Biochemist: The target is a proteinase inhibitor I42 chagasin domain-containing protein from Dyadobacter.

Target sequence: MKILIVVFGLLAWIGCHDESKDINLEIYEAEATWTNMLAVDGCSWHFSVASGDSTVSLLPDEASKVKIEKELGKSEDYYSFTKVRLKYSLTGAKATVPCGWGATGTFDEIKIVEIKKQ

Starting nanobody: EVQLVESGGGVVQPGGSLRLSCAASGFTGYFPGSYWYRQAAGIERELIASITDSGRTRYADSVKGRFTISRDNSENTMYLQMNSLRAEDTGLYYCVKLEAEDDGTRYGLKDKHWGQGTLVTVSS

Here is the predicted structure of the unmutated complex.
């Protein structure tokens, strides 16, 4: 399966600041895969996003889990891949996720603005 | 239908070796992971070894260094080589394979398939 991954970084130049909704909030938009690979010695639920020639894993903050559940439903699968389009910002924190054979993954935490199933 | 048939179990003395086989048939999908579990009397099933489609292997601490999981994709057969067997290795050994499918919007588990098990008895 070919995953068409578009990483879209917006550079916003702050020239004149008039309100708190100004461009200093970085919102990323990307194709991603809501992924559970626990069954195959990978990590439980995380977003997988292409970044150049590699793949980045991202973890939702607690509030964002509500948005995921609303769009995608609940799932208890240990092997699952669902294509989504994400709009998100980085919280600046790291979060952890269980991985296979008792390991722990540590990845950047995100706040989801919008998630759509593809 | 998918079927898994284990073979190679038997009675062996401590320090001995056995090679278990798991033959799979009726597979029409993709199989991302395969496993060996064992169950001793009065104990819950224990995951002892895994092998992924990419060939990555993992082992429980209780068998690491003594057991080796492998597979032959051309024969759709999985193996467990068990060396330096101990009395605590006695139990019923199950092979397990995950089946995955793409349903157009999601790729994930279709089924988890279990064999009926093969008995390994290690006794002096």
């Amino acid at each position: 399966m070919k995953i068409l991954i578009v990483v879209f970084g917006l550079l916003a130049w702050i020239g004149c600041h008039d309100e708190s909704k100004d461009i200093n909030l970085e919102i990323y938009e990307a194709e991603a895969t809501w992924t559970n690979m626990l069954a195959v010695d990978g990590c439980s639920w995380h977003f997988s996003v292409a970044s150049g020639d590699s793949t980045v894993s991202l973890l939702p903050d607690e509030a964002s889990k509500v948005k995921i559940e609303k769009e995608l439903g609940k799932s208890e699968d240990y092997y699952s891949f669902t294509k989504v389009r994400l709009k998100y910002s980085l919280t600046g924190a790291k979060a952890t996720v269980p991985c296979g054979w008792g390991a722990t993954g540590t990845f950047d935490e995100i706040k989801i603005v919008e998630i759509k199933k593809q | 239908e998918v079927q898994l048939v284990e073979s190679g179990g038997g009675v062996v003395q401590p320090g001995g070796s056995l090679r278990l086989s798991c033959a799979a048939s009726g597979f029409t999908g993709y199989f991302p992971g395969s496993y060996w579990y064992r169950q001793a009397a009065g104990i819950e099933r224990e995951l002892i070894a895994s092998i992924t489609d990419s060939g990555r292997t993992r082992y429980a601490d209780s068998v690491k260094g003594r057991f080796t999981i492998s597979r032959d994709n051309s024969e759709n057969t999985m193996y467990l080589q068990m060396n330096s067997l101990r009395a605590e290795d006695t139990g019923l050994y199950y092979c397990v394979k995950l089946e995955a499918e793409d349903d157009g919007t999601r790729y994930g588990l279709k089924d988890k398939h279990w064999g009926q098990g093969t008995l390994v008895t290690v006794s002096s």

All structures and binding effects discussed here are computed predictions, not measurements.

The first round changes binder Tyr107 to Ile in CDR3, numbering sequentially along each chain. The tyrosine rests against target Tyr79 and Phe81, with a backbone hydrogen bond to Phe81. What happens?

Structural biologist: Predicted binding is improved, and Ile107 enters the working design. It keeps those contacts, while binder Tyr30 gains a hydrogen bond to target Tyr79 and binder Leu98 meets target Ala39 and Tyr78. The smaller hydrophobic side chain may let the neighbouring loops settle closer.

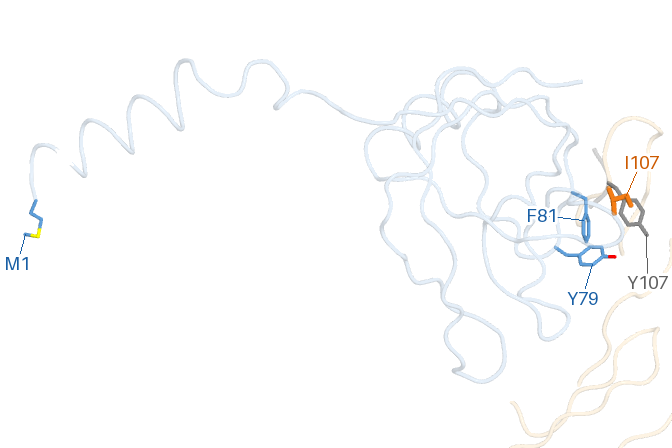
Tyr107 to Ile, with the old side chain gray, the new one orange, and target Met1, Tyr79 and Phe81 blue. In every panel, a dashed line is a polar contact in that particular model; the discussion ignores those that don't recur across predictions.

Biochemist: Binder Pro32, in CDR1, touches target Val40 and Tyr79. What about Pro32 to Phe?

Structural biologist: Predicted affinity falls sharply, so proline stays. No reliable bound arrangement emerges, leaving the cause uncertain, but the large ring may not fit, or the loop may need proline's rigidity.

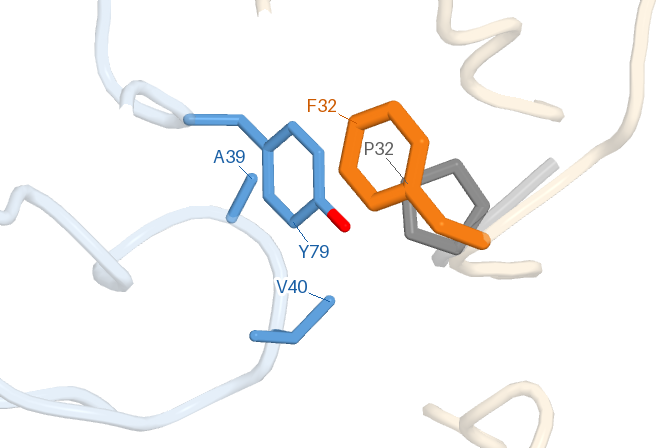
Pro32 to Phe, beside target Ala39, Val40 and Tyr79.

Biochemist: In CDR3, Arg106 forms a salt bridge with target Asp77 and a hydrogen bond to target Ser80. How does Arg106 to Ser fare?

Structural biologist: Predicted binding is essentially unchanged, and the working design keeps arginine. Serine gives up both interactions and touches target Thr82 instead. Those polar links may add little, perhaps because water competes for them.

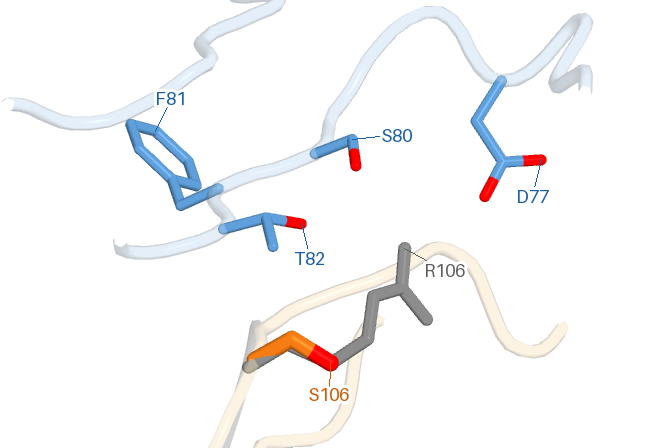
Arg106 to Ser, with target Asp77, Ser80, Phe81 and Thr82.

Biochemist: Next is Ser50 to Met in CDR2, where the serine hydrogen-bonds to target Trp101.

Structural biologist: This is predicted to boost binding and is carried forward. Methionine trades the hydrogen bond for packing against target Val40 and Asp41, which its long, flexible chain probably helps it reach. Elsewhere, binder Leu109 gains contact with target Asp77, while binder Pro32 and Leu98 lose target Val40 and Ala39, respectively.

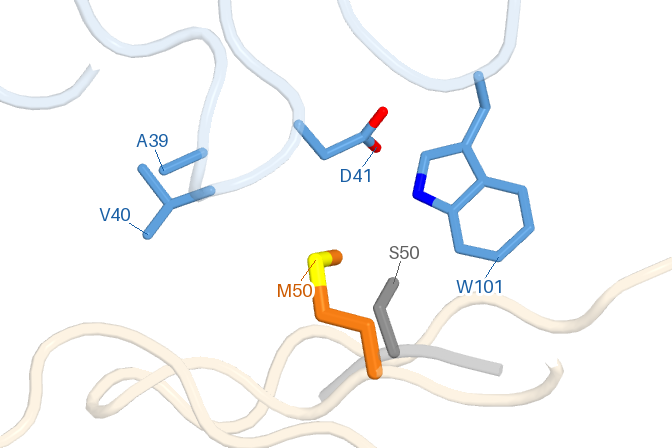
Ser50 to Met, among target Ala39, Val40, Asp41 and Trp101.

Biochemist: Arg58, also in CDR2, lies against target Asp41 and Trp101 and forms a salt bridge with the aspartate. What does Arg58 to Tyr do?

Structural biologist: It ranks far lower and is dropped. Tyrosine still touches both residues, but the salt bridge goes, and binder Arg56 stops packing against Asp41. The lost charge need not be the cause, since a rigid, bulky ring may simply sit badly here.

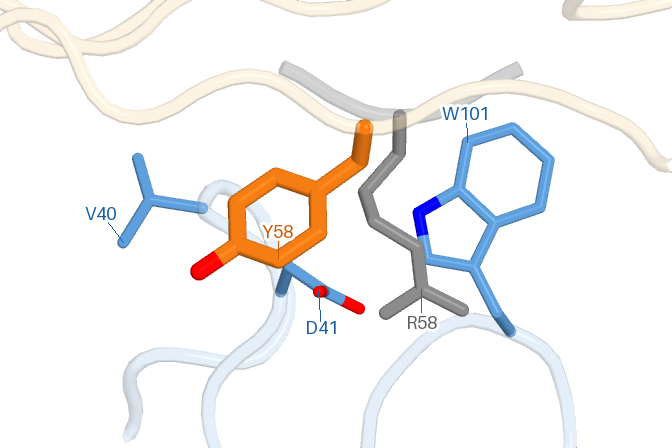
Arg58 to Tyr, near target Val40, Asp41 and Trp101.

Biochemist: And Gly108 to Phe? This CDR3 glycine only grazes target Asp77 and Tyr79.

Structural biologist: The variant ranks about level, so glycine remains. Phenylalanine makes the same marginal contacts, and binder Leu109 loses its contact with Asp77. The ring apparently finds little surface to cover.

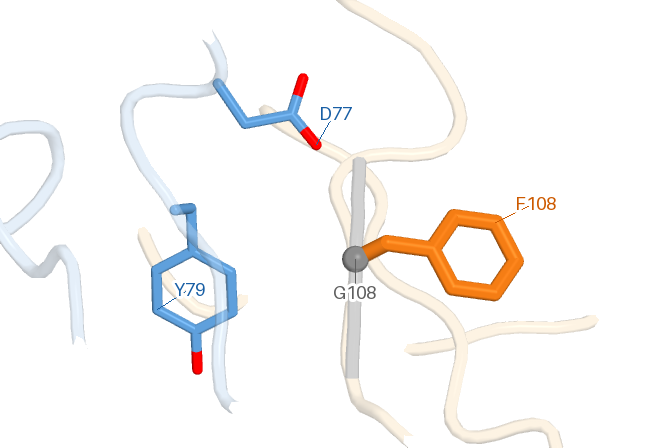
Gly108 to Phe, alongside target Asp77 and Tyr79.

Biochemist: Its neighbour Leu109 nestles against target Asp77, Tyr78 and Tyr79. What follows from Leu109 to Lys?

Structural biologist: Predicted binding is greatly reduced, and the substitution is discarded. The nanobody cannot be placed with confidence. Despite the nearby aspartate, burying a charge against the tyrosines is probably costly.

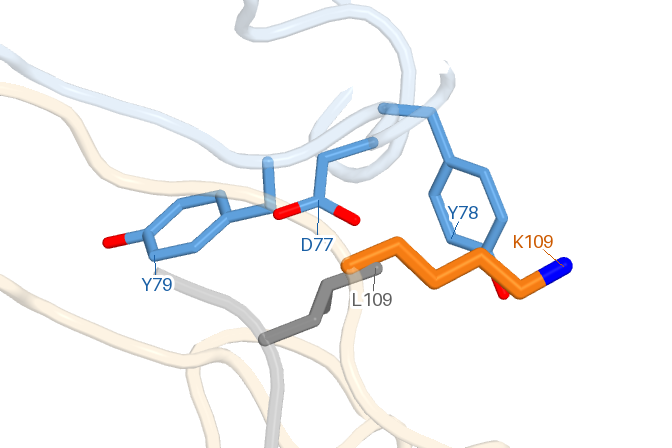
Leu109 to Lys, overlaid on the earlier design's pose, with target Asp77, Tyr78 and Tyr79.

Biochemist: Back at the binder glycine that skims target Asp77 and Tyr79, what about Gly108 to His?

Structural biologist: Predicted affinity holds roughly steady, and histidine is not adopted. Like phenylalanine, it hardly engages either residue, and binder Leu109 again parts from Asp77. A polar ring seems to offer no more than a nonpolar one.

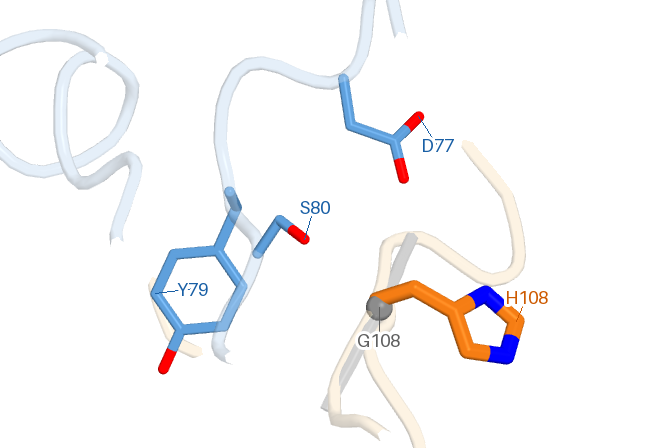
Gly108 to His, with target Asp77, Tyr79 and Ser80.

Biochemist: Leu98 in CDR3 contacts target Tyr78 and Tyr79. How does Leu98 to Tyr compare?

Structural biologist: It is predicted to impair binding, so leucine stays. The new ring touches target Ala39 and Tyr78 but not Tyr79, and binder Leu109 loses both target tyrosines. Binder Tyr35 and Ala60 gain packing against target Ala39 and Trp101, respectively, and binder Arg56 hydrogen-bonds to the target Val40 backbone. Those gains apparently cannot offset the disturbed packing around the tyrosines.

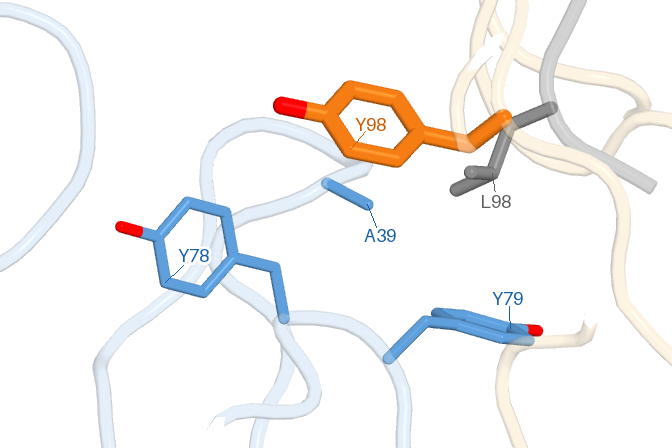
Leu98 to Tyr, beside target Ala39, Tyr78 and Tyr79.

Biochemist: Binder Pro32 now rests on target Tyr79 alone. What comes of Pro32 to Leu?

Structural biologist: It ranks far below the working design and is set aside. There is no dependable model of the complex, but the result suggests that a hydrophobic side chain alone cannot replace proline.

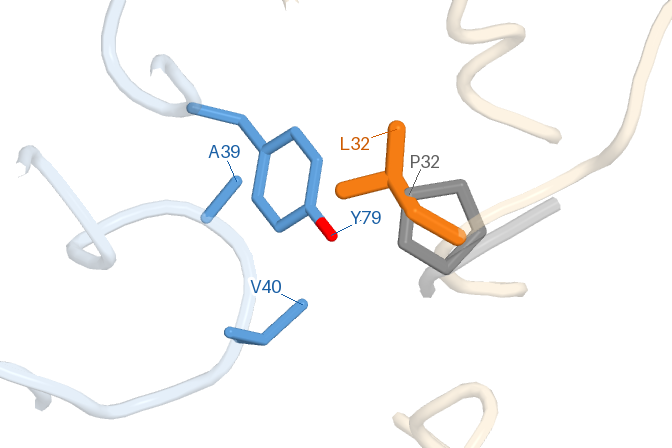
Pro32 to Leu, near target Ala39, Val40 and Tyr79.

Biochemist: This round takes binder Met50 to Ile. The methionine lies against target Val40 and Asp41.

Structural biologist: Predicted affinity falls, and methionine is retained. Isoleucine keeps Val40 but loses Asp41, although binder Arg106 picks up target Thr82. The shorter, branched chain probably lacks the reach to cover this target loop.

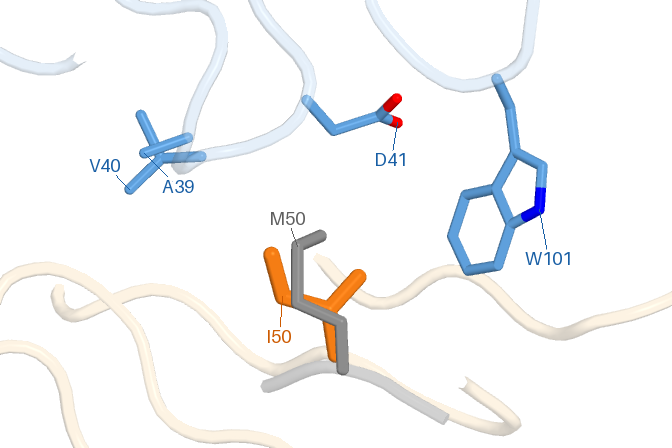
Met50 to Ile, among target Ala39, Val40, Asp41 and Trp101.

Biochemist: What about binder Gly108 to Val, where glycine lightly brushes target Asp77 and Tyr79?

Structural biologist: Predicted binding is reduced, so glycine stays. Valine grazes only Tyr79, and binder Leu109 loses its packing against both residues. Since the larger phenylalanine and histidine are tolerated, the likely problem is branching next to the backbone, which could strain the loop.

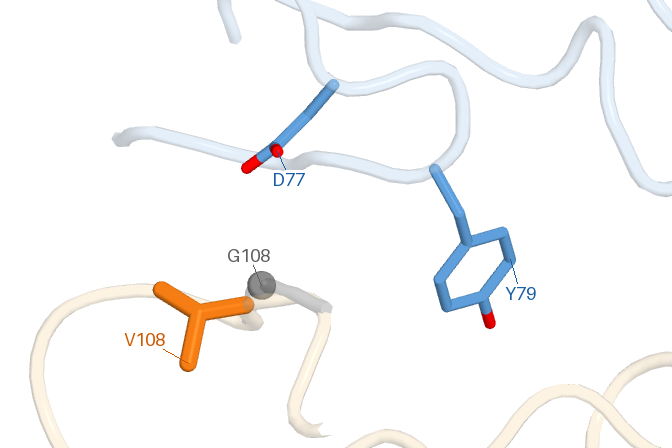
Gly108 to Val, next to target Asp77 and Tyr79.

Biochemist: And Pro32 to Tyr, replacing the binder proline that sits against target Tyr79?

Structural biologist: That is predicted to diminish binding severely and is not kept. As with phenylalanine and leucine, no trustworthy placement emerges. Together they suggest that CDR1 depends on proline's compact shape or its constrained backbone.

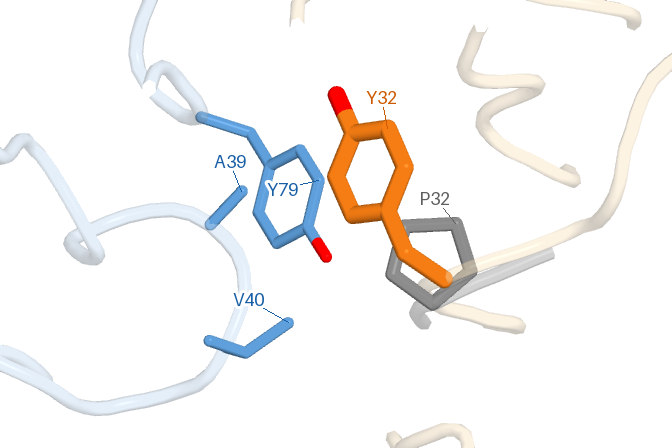
Pro32 to Tyr, with target Ala39, Val40 and Tyr79.

Biochemist: Ala100 in CDR3 also touches target Tyr79. What happens with Ala100 to Tyr?

Structural biologist: Predicted affinity falls steeply, and alanine remains. The bound orientation is too uncertain to read contacts from. A space suited to a methyl group may have no room for an aromatic ring.

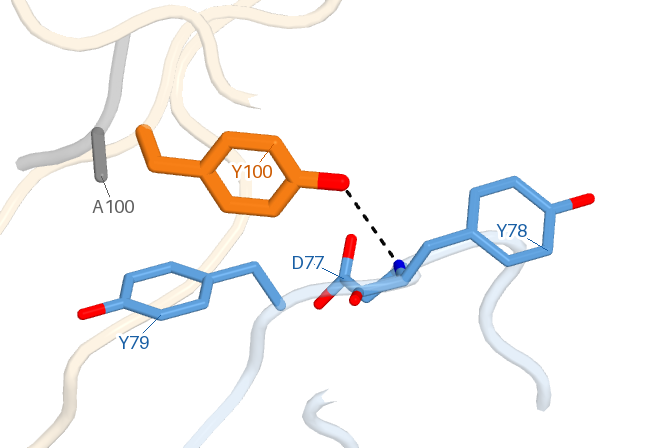
Ala100 to Tyr, near target Asp77, Tyr78 and Tyr79.

Biochemist: Binder Leu109 still contacts target Asp77, Tyr78 and Tyr79. How does Leu109 to Ile fare?

Structural biologist: It ranks higher and joins the working design. Isoleucine touches the same residues, and binder Arg106 gains packing against target Thr82. The contacts alone do not explain the improvement, though isoleucine's shape may fit this surface more closely.

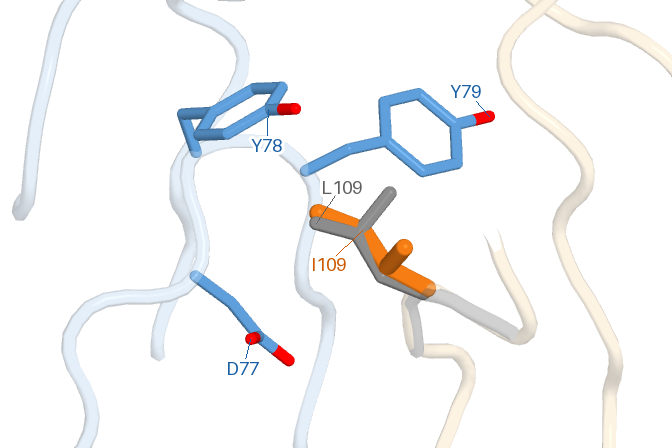
Leu109 to Ile, against target Asp77, Tyr78 and Tyr79.

Biochemist: Tyr35 in CDR1 hydrogen-bonds to the backbone of target Ala39. What does Tyr35 to Asn do?

Structural biologist: Predicted binding is much reduced, so tyrosine stays. Asparagine makes no consistent target contact, the nanobody shifts, and binder Arg106 loses target Thr82. Although asparagine can form hydrogen bonds, it is probably too short to make this one.

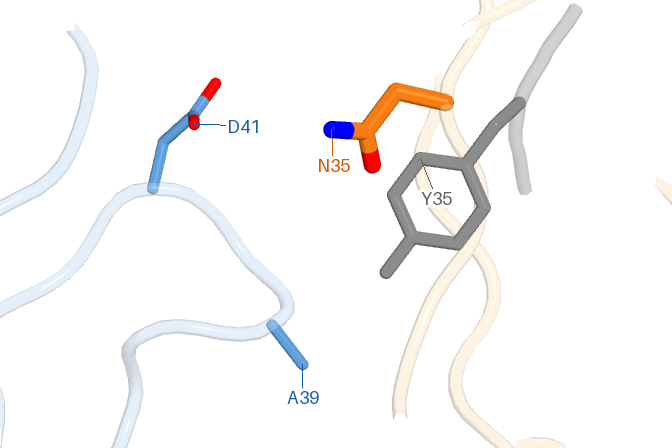
Tyr35 to Asn, with target Ala39 and Asp41.

Biochemist: What about binder Arg58 to Thr? The arginine has its salt bridge to target Asp41 and packs against that residue and target Trp101.

Structural biologist: Predicted binding is about the same, and arginine is retained. Threonine loses the salt bridge but touches both residues and hydrogen-bonds to Trp101. Binder Arg56 trades its packing against Asp41 for a hydrogen bond to the target Val40 backbone, while binder Tyr30 and Ala60 gain packing against target Tyr79 and Trp101, respectively. These gains may compensate, so a positive charge at position 58 appears dispensable.

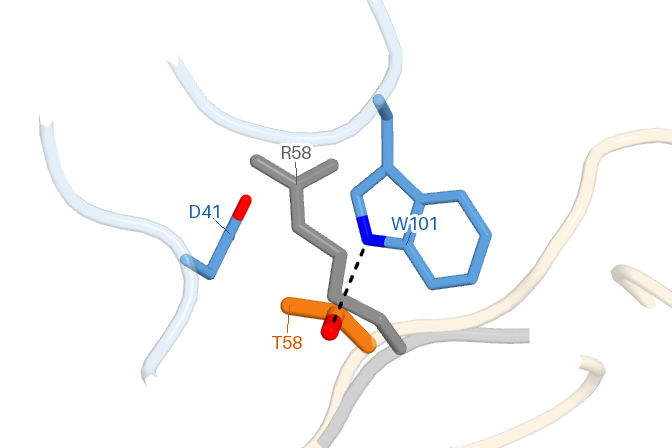
Arg58 to Thr, beside target Asp41 and Trp101.

Biochemist: Which design is best overall?

Structural biologist: The one combining Tyr107 to Ile, Ser50 to Met and Leu109 to Ile. It ranks far higher than the starting nanobody, and its interface is predicted with confidence.

Final sequence: EVQLVESGGGVVQPGGSLRLSCAASGFTGYFPGSYWYRQAAGIERELIAMITDSGRTRYADSVKGRFTISRDNSENTMYLQMNSLRAEDTGLYYCVKLEAEDDGTRIGIKDKHWGQGTLVTVSS

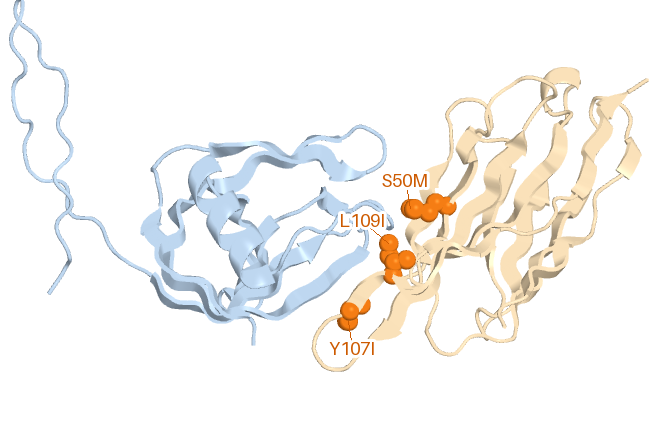
The whole final complex, with the target pale blue, the binder pale orange and the side chains that differ from the start as orange spheres.

Biochemist: So what does this target want from a binder?

Structural biologist: The predictions favor closely fitting, nonaromatic hydrophobic side chains around target Tyr78, Tyr79 and Phe81. On the binder, that means proline at 32, leucine at 98, alanine at 100 and isoleucine at 107 and 109, with the backbone of 107 hydrogen-bonded to Phe81.

At the target loops bearing Ala39, Val40, Asp41 and Trp101, they favor reach: binder Tyr35 for its hydrogen bond to the target backbone, and Met50 for flexible packing. Binder Arg56 and Arg58 form salt bridges with Asp41, although threonine serves about as well at 58. Binder position 106 tolerates serine, and 108 accepts phenylalanine or histidine without benefit.

The predictions argue against replacing binder Pro32 with larger residues, shortening Tyr35, or introducing tyrosine at 58, 98 or 100, lysine at 109, isoleucine at 50 or valine at 108.